Client: The target is a PqqD family protein from Sphingomonas sp.: MPLLGRPGTTREGRNRMLALSSRVVRAHEPLSTEVHGETIMMDSQLGRYVNLDGVATAIWRELAEPIDVATLCDRLQARYAGDSETIRRDVLAFAAQLIENGLVRELD

The starting nanobody, numbered sequentially along its chain: QVQLQESGGGLVQAGGSLRLSCAASGSISGGYPLTWYRQAPGKQREWVATMSSPRLIYYASSVEGRFTLSRDNAKNTVYLQMNSLKPEDTAVYYCNLEDDDDDYWGQGTQVTVSS

Predicted structure:
């Protein structure tokens, strides 16, 4: 579903880019299961099924409780090979994608 | 400029399988999101599945567990594996790519599932 027509704020606050200091959390708790480290979930609010690969599943697990993006990146660096800049860029992009798709929300 | 070409459609009996391909050519910025839609005669186009990224794939409830998206980056091709096909899956299947400001569509491939 498109997110067209979000009202503007005094600044260009809509569709804000996430920062490492941004705090994020699951927007809701869909019914889900894990198979071989990947996630299948039913998003009943949007009437669709969602598949997450292994890295996305690891991120999703961390989002059960509020977490800032920097801490999330640190936890992923402890688990996965990759340089810090690549991990930060990929996590920021993926978290923004999850927010756009209604699975994750940014906390004030 | 991107061109999309669907293939792999055909006639199959209920319970059968088909694999559709969506091959992309030309200059592609990211190749995501890539979406399959289908349209049966006299009906509105229906969303089927979207690969938003390699890590995030969405399926309509009507196809979950039966259809699987995958991608071969070397060939710039996305596949829709369709198993346990039903007569209700009969439609022209289209792939769509949103790439920056542009919205690309293929010409469609017919899938017909007989009972």

Consultant: All structures and binding effects here are computational predictions, with no experimental measurements behind them.

Client: What happens when the binder's Arg55, in CDR2, goes to Phe?

Consultant: The starting design has no reliable docked position, so Arg55 has no assignable partners. Predicted affinity falls. The mutant cannot be placed reliably either, which leaves the cause open. The starting design remains the reference, the best so far.

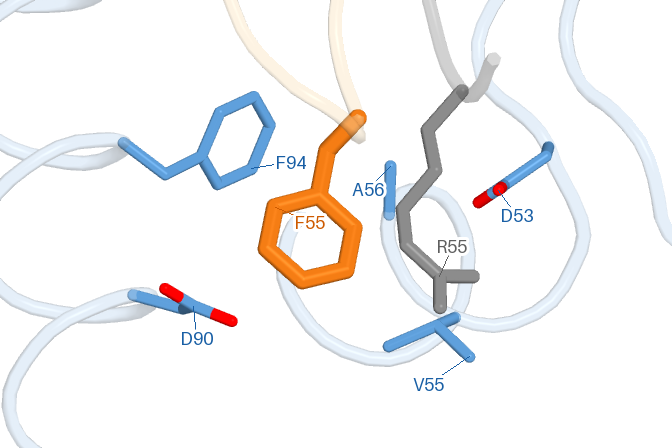
Arg55 to Phe near target Asp53 and Phe94, with the old side chain gray, the new one orange and target residues blue. In every panel, a dashed line is a polar contact in that particular model; the discussion ignores those that don't recur across predictions.

Client: And the same Arg55 to Leu?

Consultant: Again predicted affinity falls, and the docking stays uncertain. Both substitutions replace a charged group with a hydrophobic one, so this position may prefer polarity. Arg55 stays.

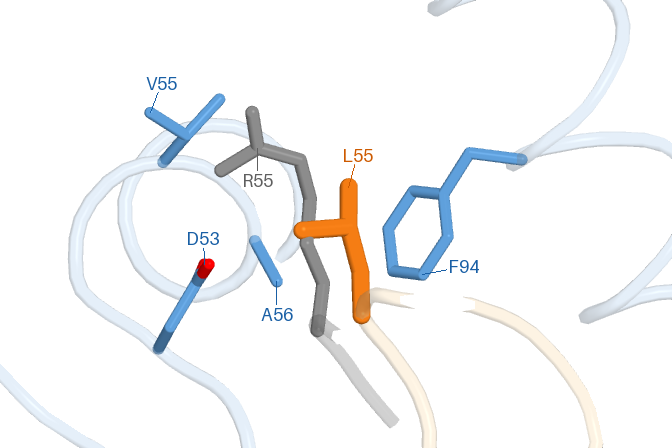
Arg55 to Leu near target Asp53, Val55 and Phe94.

Client: What about Gly31 to Asn, in CDR1?

Consultant: Gly31 likewise has no assignable partners. Predicted affinity rises, making this mutant the reference. Asn31 forms no lasting contact with the target, so any benefit is probably indirect, perhaps from restricting a flexible loop.

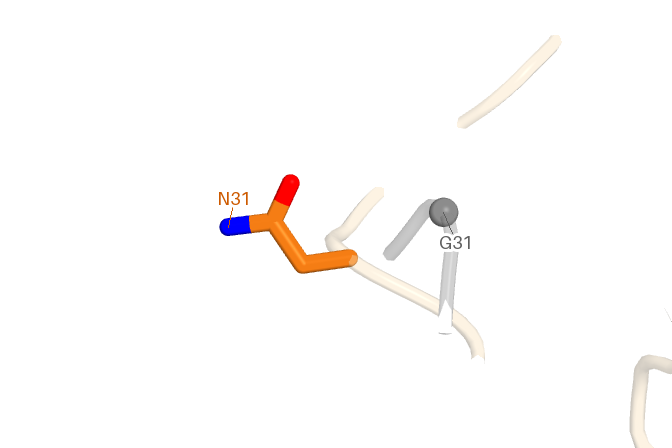
Gly31 to Asn, with the old binder laid onto the new pose and no target residue close enough to draw.

Client: Ser52 to Tyr, in CDR2?

Consultant: Ser52 hydrogen-bonds through its backbone to the target's Gln97. With Tyr, predicted affinity rises sharply, and this becomes the reference. Tyr52 lies against target Pro7, Gln97 and Asn101 and hydrogen-bonds to Arg6 and the Pro7 backbone. Its length probably lets it bridge the target's N-terminal loop and a helix. The binder's Ser61 also gains a backbone bond to target Gly47.

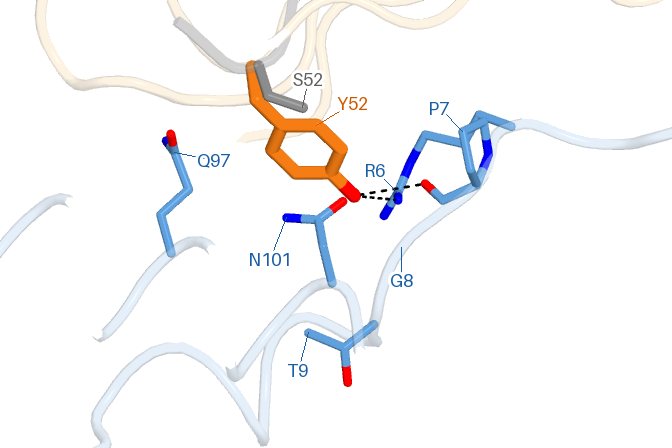
Ser52 to Tyr among target Arg6, Pro7, Gln97 and Asn101.

Client: Pro33 to Ala together with Arg55 to Tyr?

Consultant: Pro33, in CDR1, rests against target Arg6 and Arg14. Arg55 makes a salt bridge and a backbone hydrogen bond with target Asp53 and touches Val55 and Phe94. Predicted affinity falls steeply, and the docking becomes unreliable. Losing either proline's rigidity or arginine's grip on Asp53 could be responsible. Neither substitution is kept.

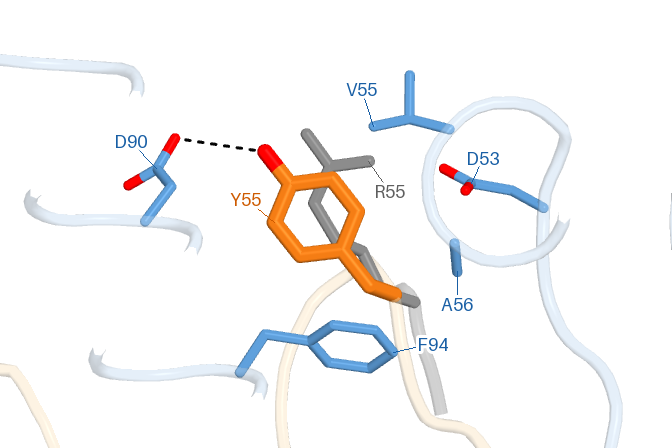
Arg55 to Tyr near target Asp53, Val55 and Phe94.

Client: How does Leu56 to Gln fare?

Consultant: This CDR2 leucine leans on the target helix at Gln97 and Asn101. There is a large fall in predicted affinity, with no dependable placement left. Target Phe94 and Leu98 are nearby, and a polar amide probably suits them poorly. Leu56 stays.

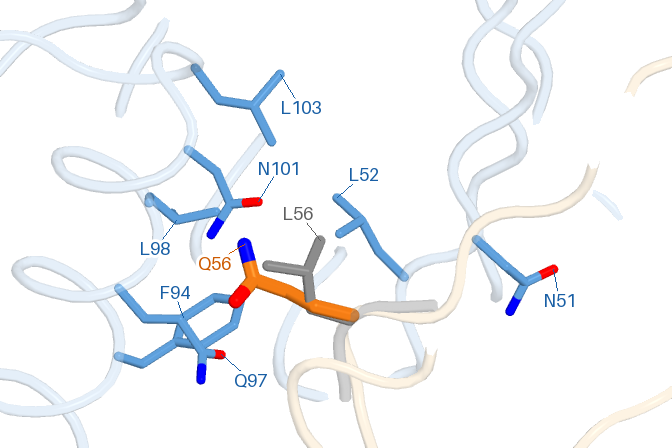
Leu56 to Gln, laid onto the earlier pose, near target Phe94, Gln97, Leu98 and Asn101.

Client: Arg55 to Lys, starting from that salt bridge with target Asp53?

Consultant: Predicted affinity falls sharply, so Arg55 stays. Lys55 keeps the backbone bond and still touches Asp53 and Phe94, but the salt bridge and the target Val55 contact disappear. Positive charge alone seems insufficient; how the polar group meets Asp53 probably matters more.

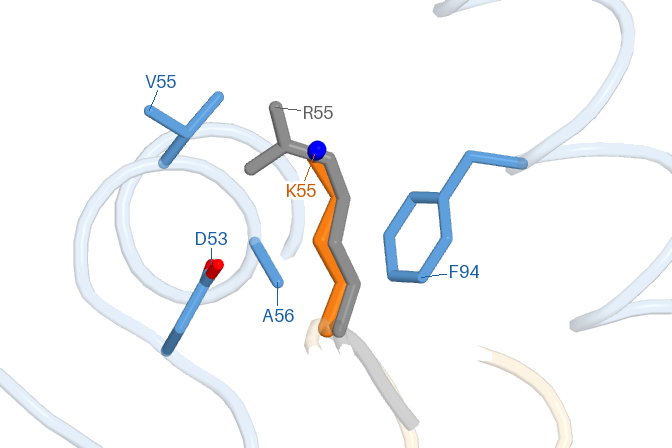
Arg55 to Lys beside target Asp53, Val55 and Phe94.

Client: Tyr52 to His with Tyr59 to Trp?

Consultant: Tyr52 spans the target's loop and helix, while Tyr59, also in CDR2, pairs backbones with target Tyr49 and touches Asn51. The fall in predicted affinity is large, and both tyrosines stay. His52 touches Gln97 and bonds to Asn101 but no longer reaches Arg6 or Pro7. Trp59 keeps the pairing and leans on Tyr49 instead, while the binder's Ser61 loses its backbone bond. Either substitution could have loosened the fit.

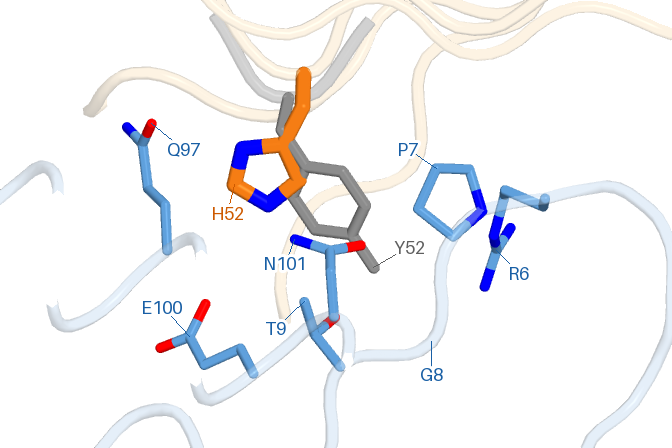
Tyr52 to His near target Arg6, Pro7, Gln97 and Asn101.

Client: Pro33 to Gln with Pro54 to Asn?

Consultant: Pro33 meets target Arg6 and Arg14, whereas Pro54, in CDR2, only grazes Asp53. Predicted affinity falls a long way, and the binder has no trustworthy position. Removing prolines may slacken the loops, though the individual effects are unresolved. The reference holds.

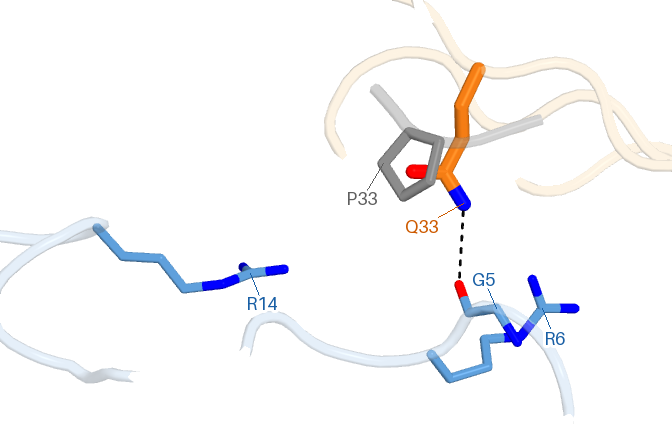
Pro33 to Gln near target Gly5, Arg6 and Arg14.

Client: Arg55 to His with Tyr58 to Phe?

Consultant: Arg55 has its salt bridge to target Asp53. Tyr58, in CDR2, touches target Pro7 and Val50 and hydrogen-bonds to Asn101. Predicted affinity rises greatly, giving a new reference. His55 keeps the backbone bond and makes another hydrogen bond to Asp53, so the salt bridge appears dispensable. Phe58 settles among Arg48, Val50, Asn101 and Leu103, a partly hydrophobic patch that may suit a ring without a hydroxyl. The binder's Tyr52 trades its loop hydrogen bonds for one to Asn101. The credit cannot be split between the substitutions.

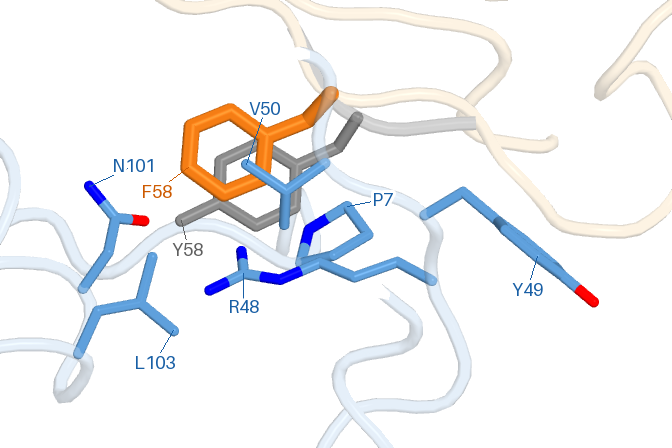
Tyr58 to Phe among target Arg48, Val50, Asn101 and Leu103.

Client: Tyr52 to Met with Asp103 to Asn?

Consultant: Tyr52 now lies along target Gln97 and Asn101; the binder's Asp103, in CDR3, has no stable partner. Predicted affinity is about level, and the reference stands. Met52 touches target Pro7, Thr9 and Gln97, while Asn103 remains unengaged. A long nonpolar side chain may stand in for the ring, unless the other substitution masks a cost.

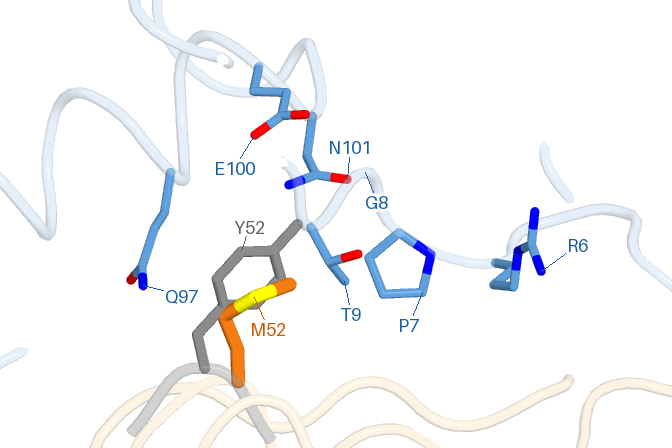
Tyr52 to Met near target Pro7, Thr9 and Gln97.

Client: And Tyr52 to Pro, from those same helix contacts?

Consultant: Predicted affinity falls heavily, despite a new salt bridge between binder Asp100 and target Arg14. Pro52 makes only a backbone bond to Gln97. Like serine, it is probably too short to cover this surface, and it may also distort CDR2. Tyr52 stays.

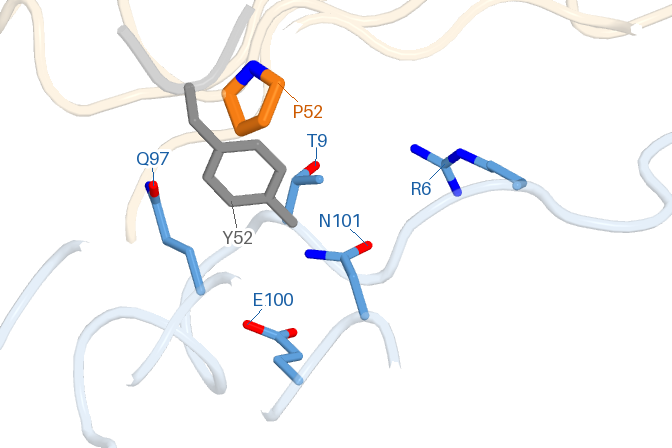
Tyr52 to Pro near target Gln97, Glu100 and Asn101.

Client: Pro54 to Gly with Ile57 to Met?

Consultant: Pro54 just brushes target Asp53, and Ile57, in CDR2, pairs backbones with Asn51. Predicted affinity falls, so neither is adopted. Gly54 is equally peripheral, and Met57 keeps the pairing while adding contact with Asn51. The contacts do not explain the loss; extra loop flexibility is one possibility.

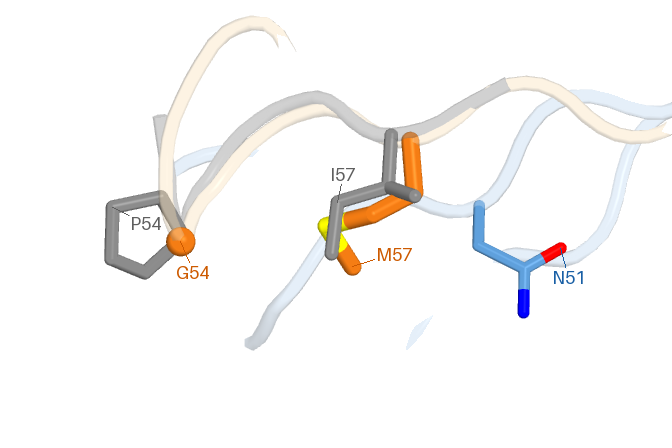
Ile57 to Met and Pro54 to Gly, with target Asn51.

Client: What does Leu56 to Phe do?

Consultant: In this reference Leu56 nestles against target Phe94 and Leu98. Predicted affinity hardly changes, and Leu56 stays. Phe56 additionally reaches Val50, Leu52, Gln97 and Leu103, but the binder's Phe58 loses touch with Leu103. The pocket seems to accept either hydrophobic residue without rewarding the added bulk.

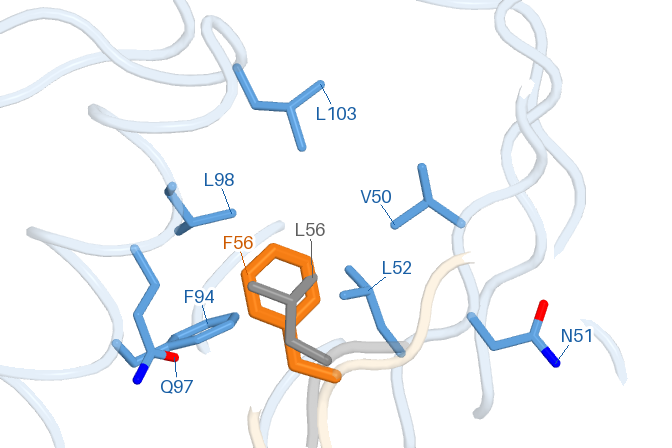
Leu56 to Phe among target Val50, Leu52, Phe94 and Leu98.

Client: Tyr52 to Asn with Phe58 to Glu?

Consultant: Tyr52 covers target Gln97 and Asn101, and Phe58 occupies the patch around Val50 and Leu103. Predicted affinity falls, leaving the reference in place. Asn52 hydrogen-bonds to target Arg6 and Gln97, and Glu58 forms salt bridges with Arg6 and Arg48. These polar links probably fail to repay the lost aromatic packing, though either substitution may dominate.

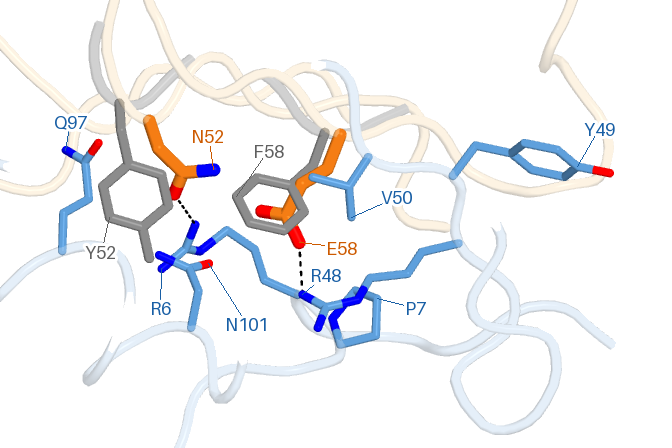
Phe58 to Glu and Tyr52 to Asn near target Arg6, Arg48, Val50 and Gln97.

Client: Leu56 to Trp, at the target's Phe94 and Leu98?

Consultant: Predicted affinity falls markedly, so Leu56 stays. Trp56 touches Phe94 and hydrogen-bonds to Gln97 but loses Leu98, and the binder's Tyr37 parts from the target's N-terminal loop. The indole is probably too large for a pocket that accommodates Leu or Phe.

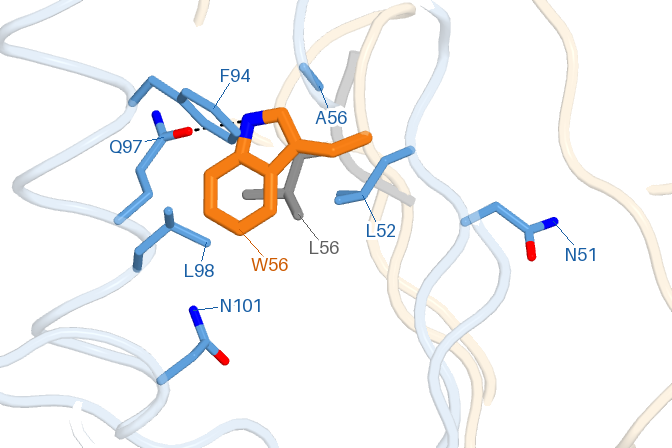
Leu56 to Trp near target Phe94, Gln97 and Leu98.

Client: Ile57 to Lys with Asp99 to Gln?

Consultant: Ile57 contributes its backbone pairing with target Asn51, and Asp99, in CDR3, has no persistent contact. Predicted affinity rises, and both substitutions enter the reference. Lys57 keeps the pairing and Gln99 stays free, while the binder's Pro33, Thr35 and Thr50 close around target Arg6 in place of Tyr37. The substituted residues' own contacts do not explain the gain, though both make the binder's charge more positive.

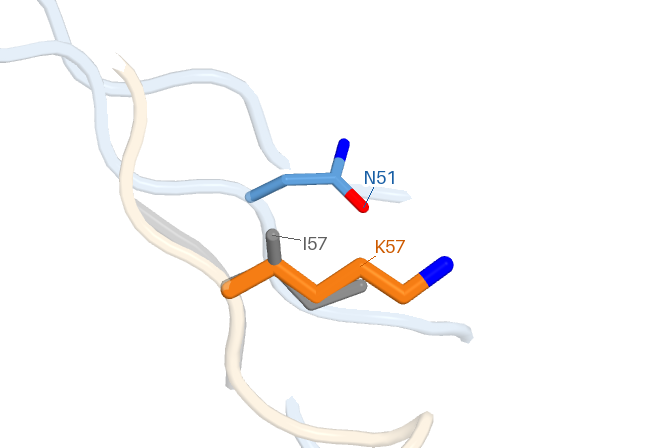
Ile57 to Lys beside target Asn51.

Client: Lys57 to Arg, at that backbone pairing with target Asn51?

Consultant: Predicted affinity is essentially unchanged, so Lys57 stays. Arg57 preserves the pairing, leans on Asn51 and adds a salt bridge to target Glu38. That bridge may be too exposed to water to contribute much.

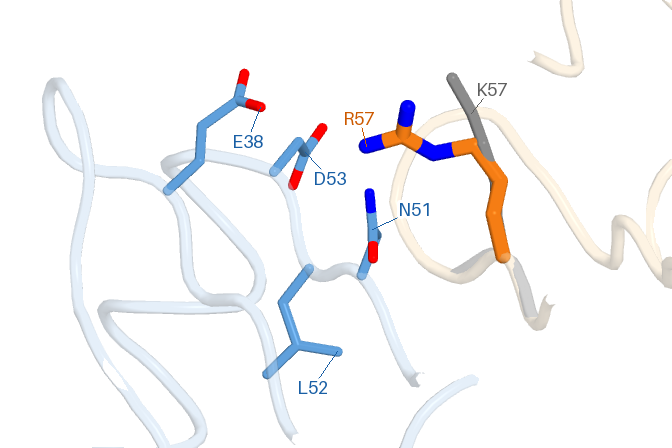
Lys57 to Arg near target Glu38 and Asn51.

Client: Which design is best overall?

Consultant: The one carrying Gly31 to Asn, Ser52 to Tyr, Arg55 to His, Ile57 to Lys, Tyr58 to Phe and Asp99 to Gln. Its predicted affinity is far above the start's, and its interface is modelled with confidence.

Its sequence is: QVQLQESGGGLVQAGGSLRLSCAASGSISGNYPLTWYRQAPGKQREWVATMYSPHLKFYASSVEGRFTLSRDNAKNTVYLQMNSLKPEDTAVYYCNLEQDDDDYWGQGTQVTVSS

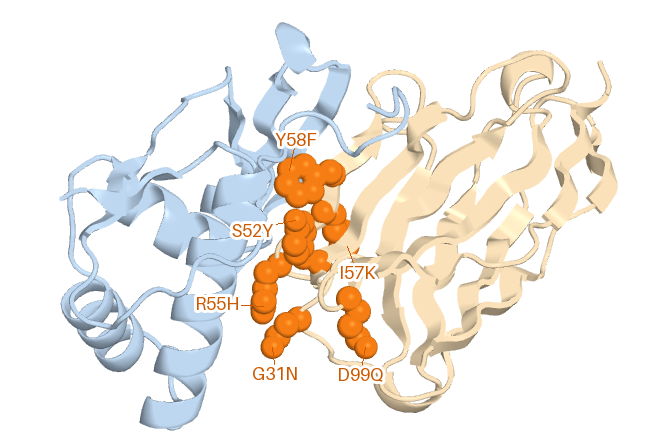
The final complex, with the target pale blue, the binder pale orange and side chains that differ from the start as orange spheres.

Client: What does this target want from a binder?

Consultant: The predictions favor a strand running along the target's own, with binder positions 55, 57, 59 and 61 pairing backbones with target Asp53, Asn51, Tyr49 and Gly47. Position 55 does best with a side chain that engages Asp53, His or Arg, while 57 accepts Lys or Arg alike.

Beside that strand, they favor Leu or Phe at 56 against target Phe94 and Leu98, and an aromatic ring at 58 over Val50. Position 52 wants a long side chain along Gln97, with Tyr also hydrogen-bonding to Arg6, Glu100 and Asn101 in the final model. Target Arg6 is further held by the binder's Pro33, Thr35, Trp47 and Thr50, and by a salt bridge from Glu98.

They argue against Ser or Pro at 52, Lys or hydrophobic residues at 55, and Gln or Trp at 56. Less certainly, since these come only in paired substitutions, they discourage replacing Pro33 or Pro54 and trading aromatic packing for salt bridges.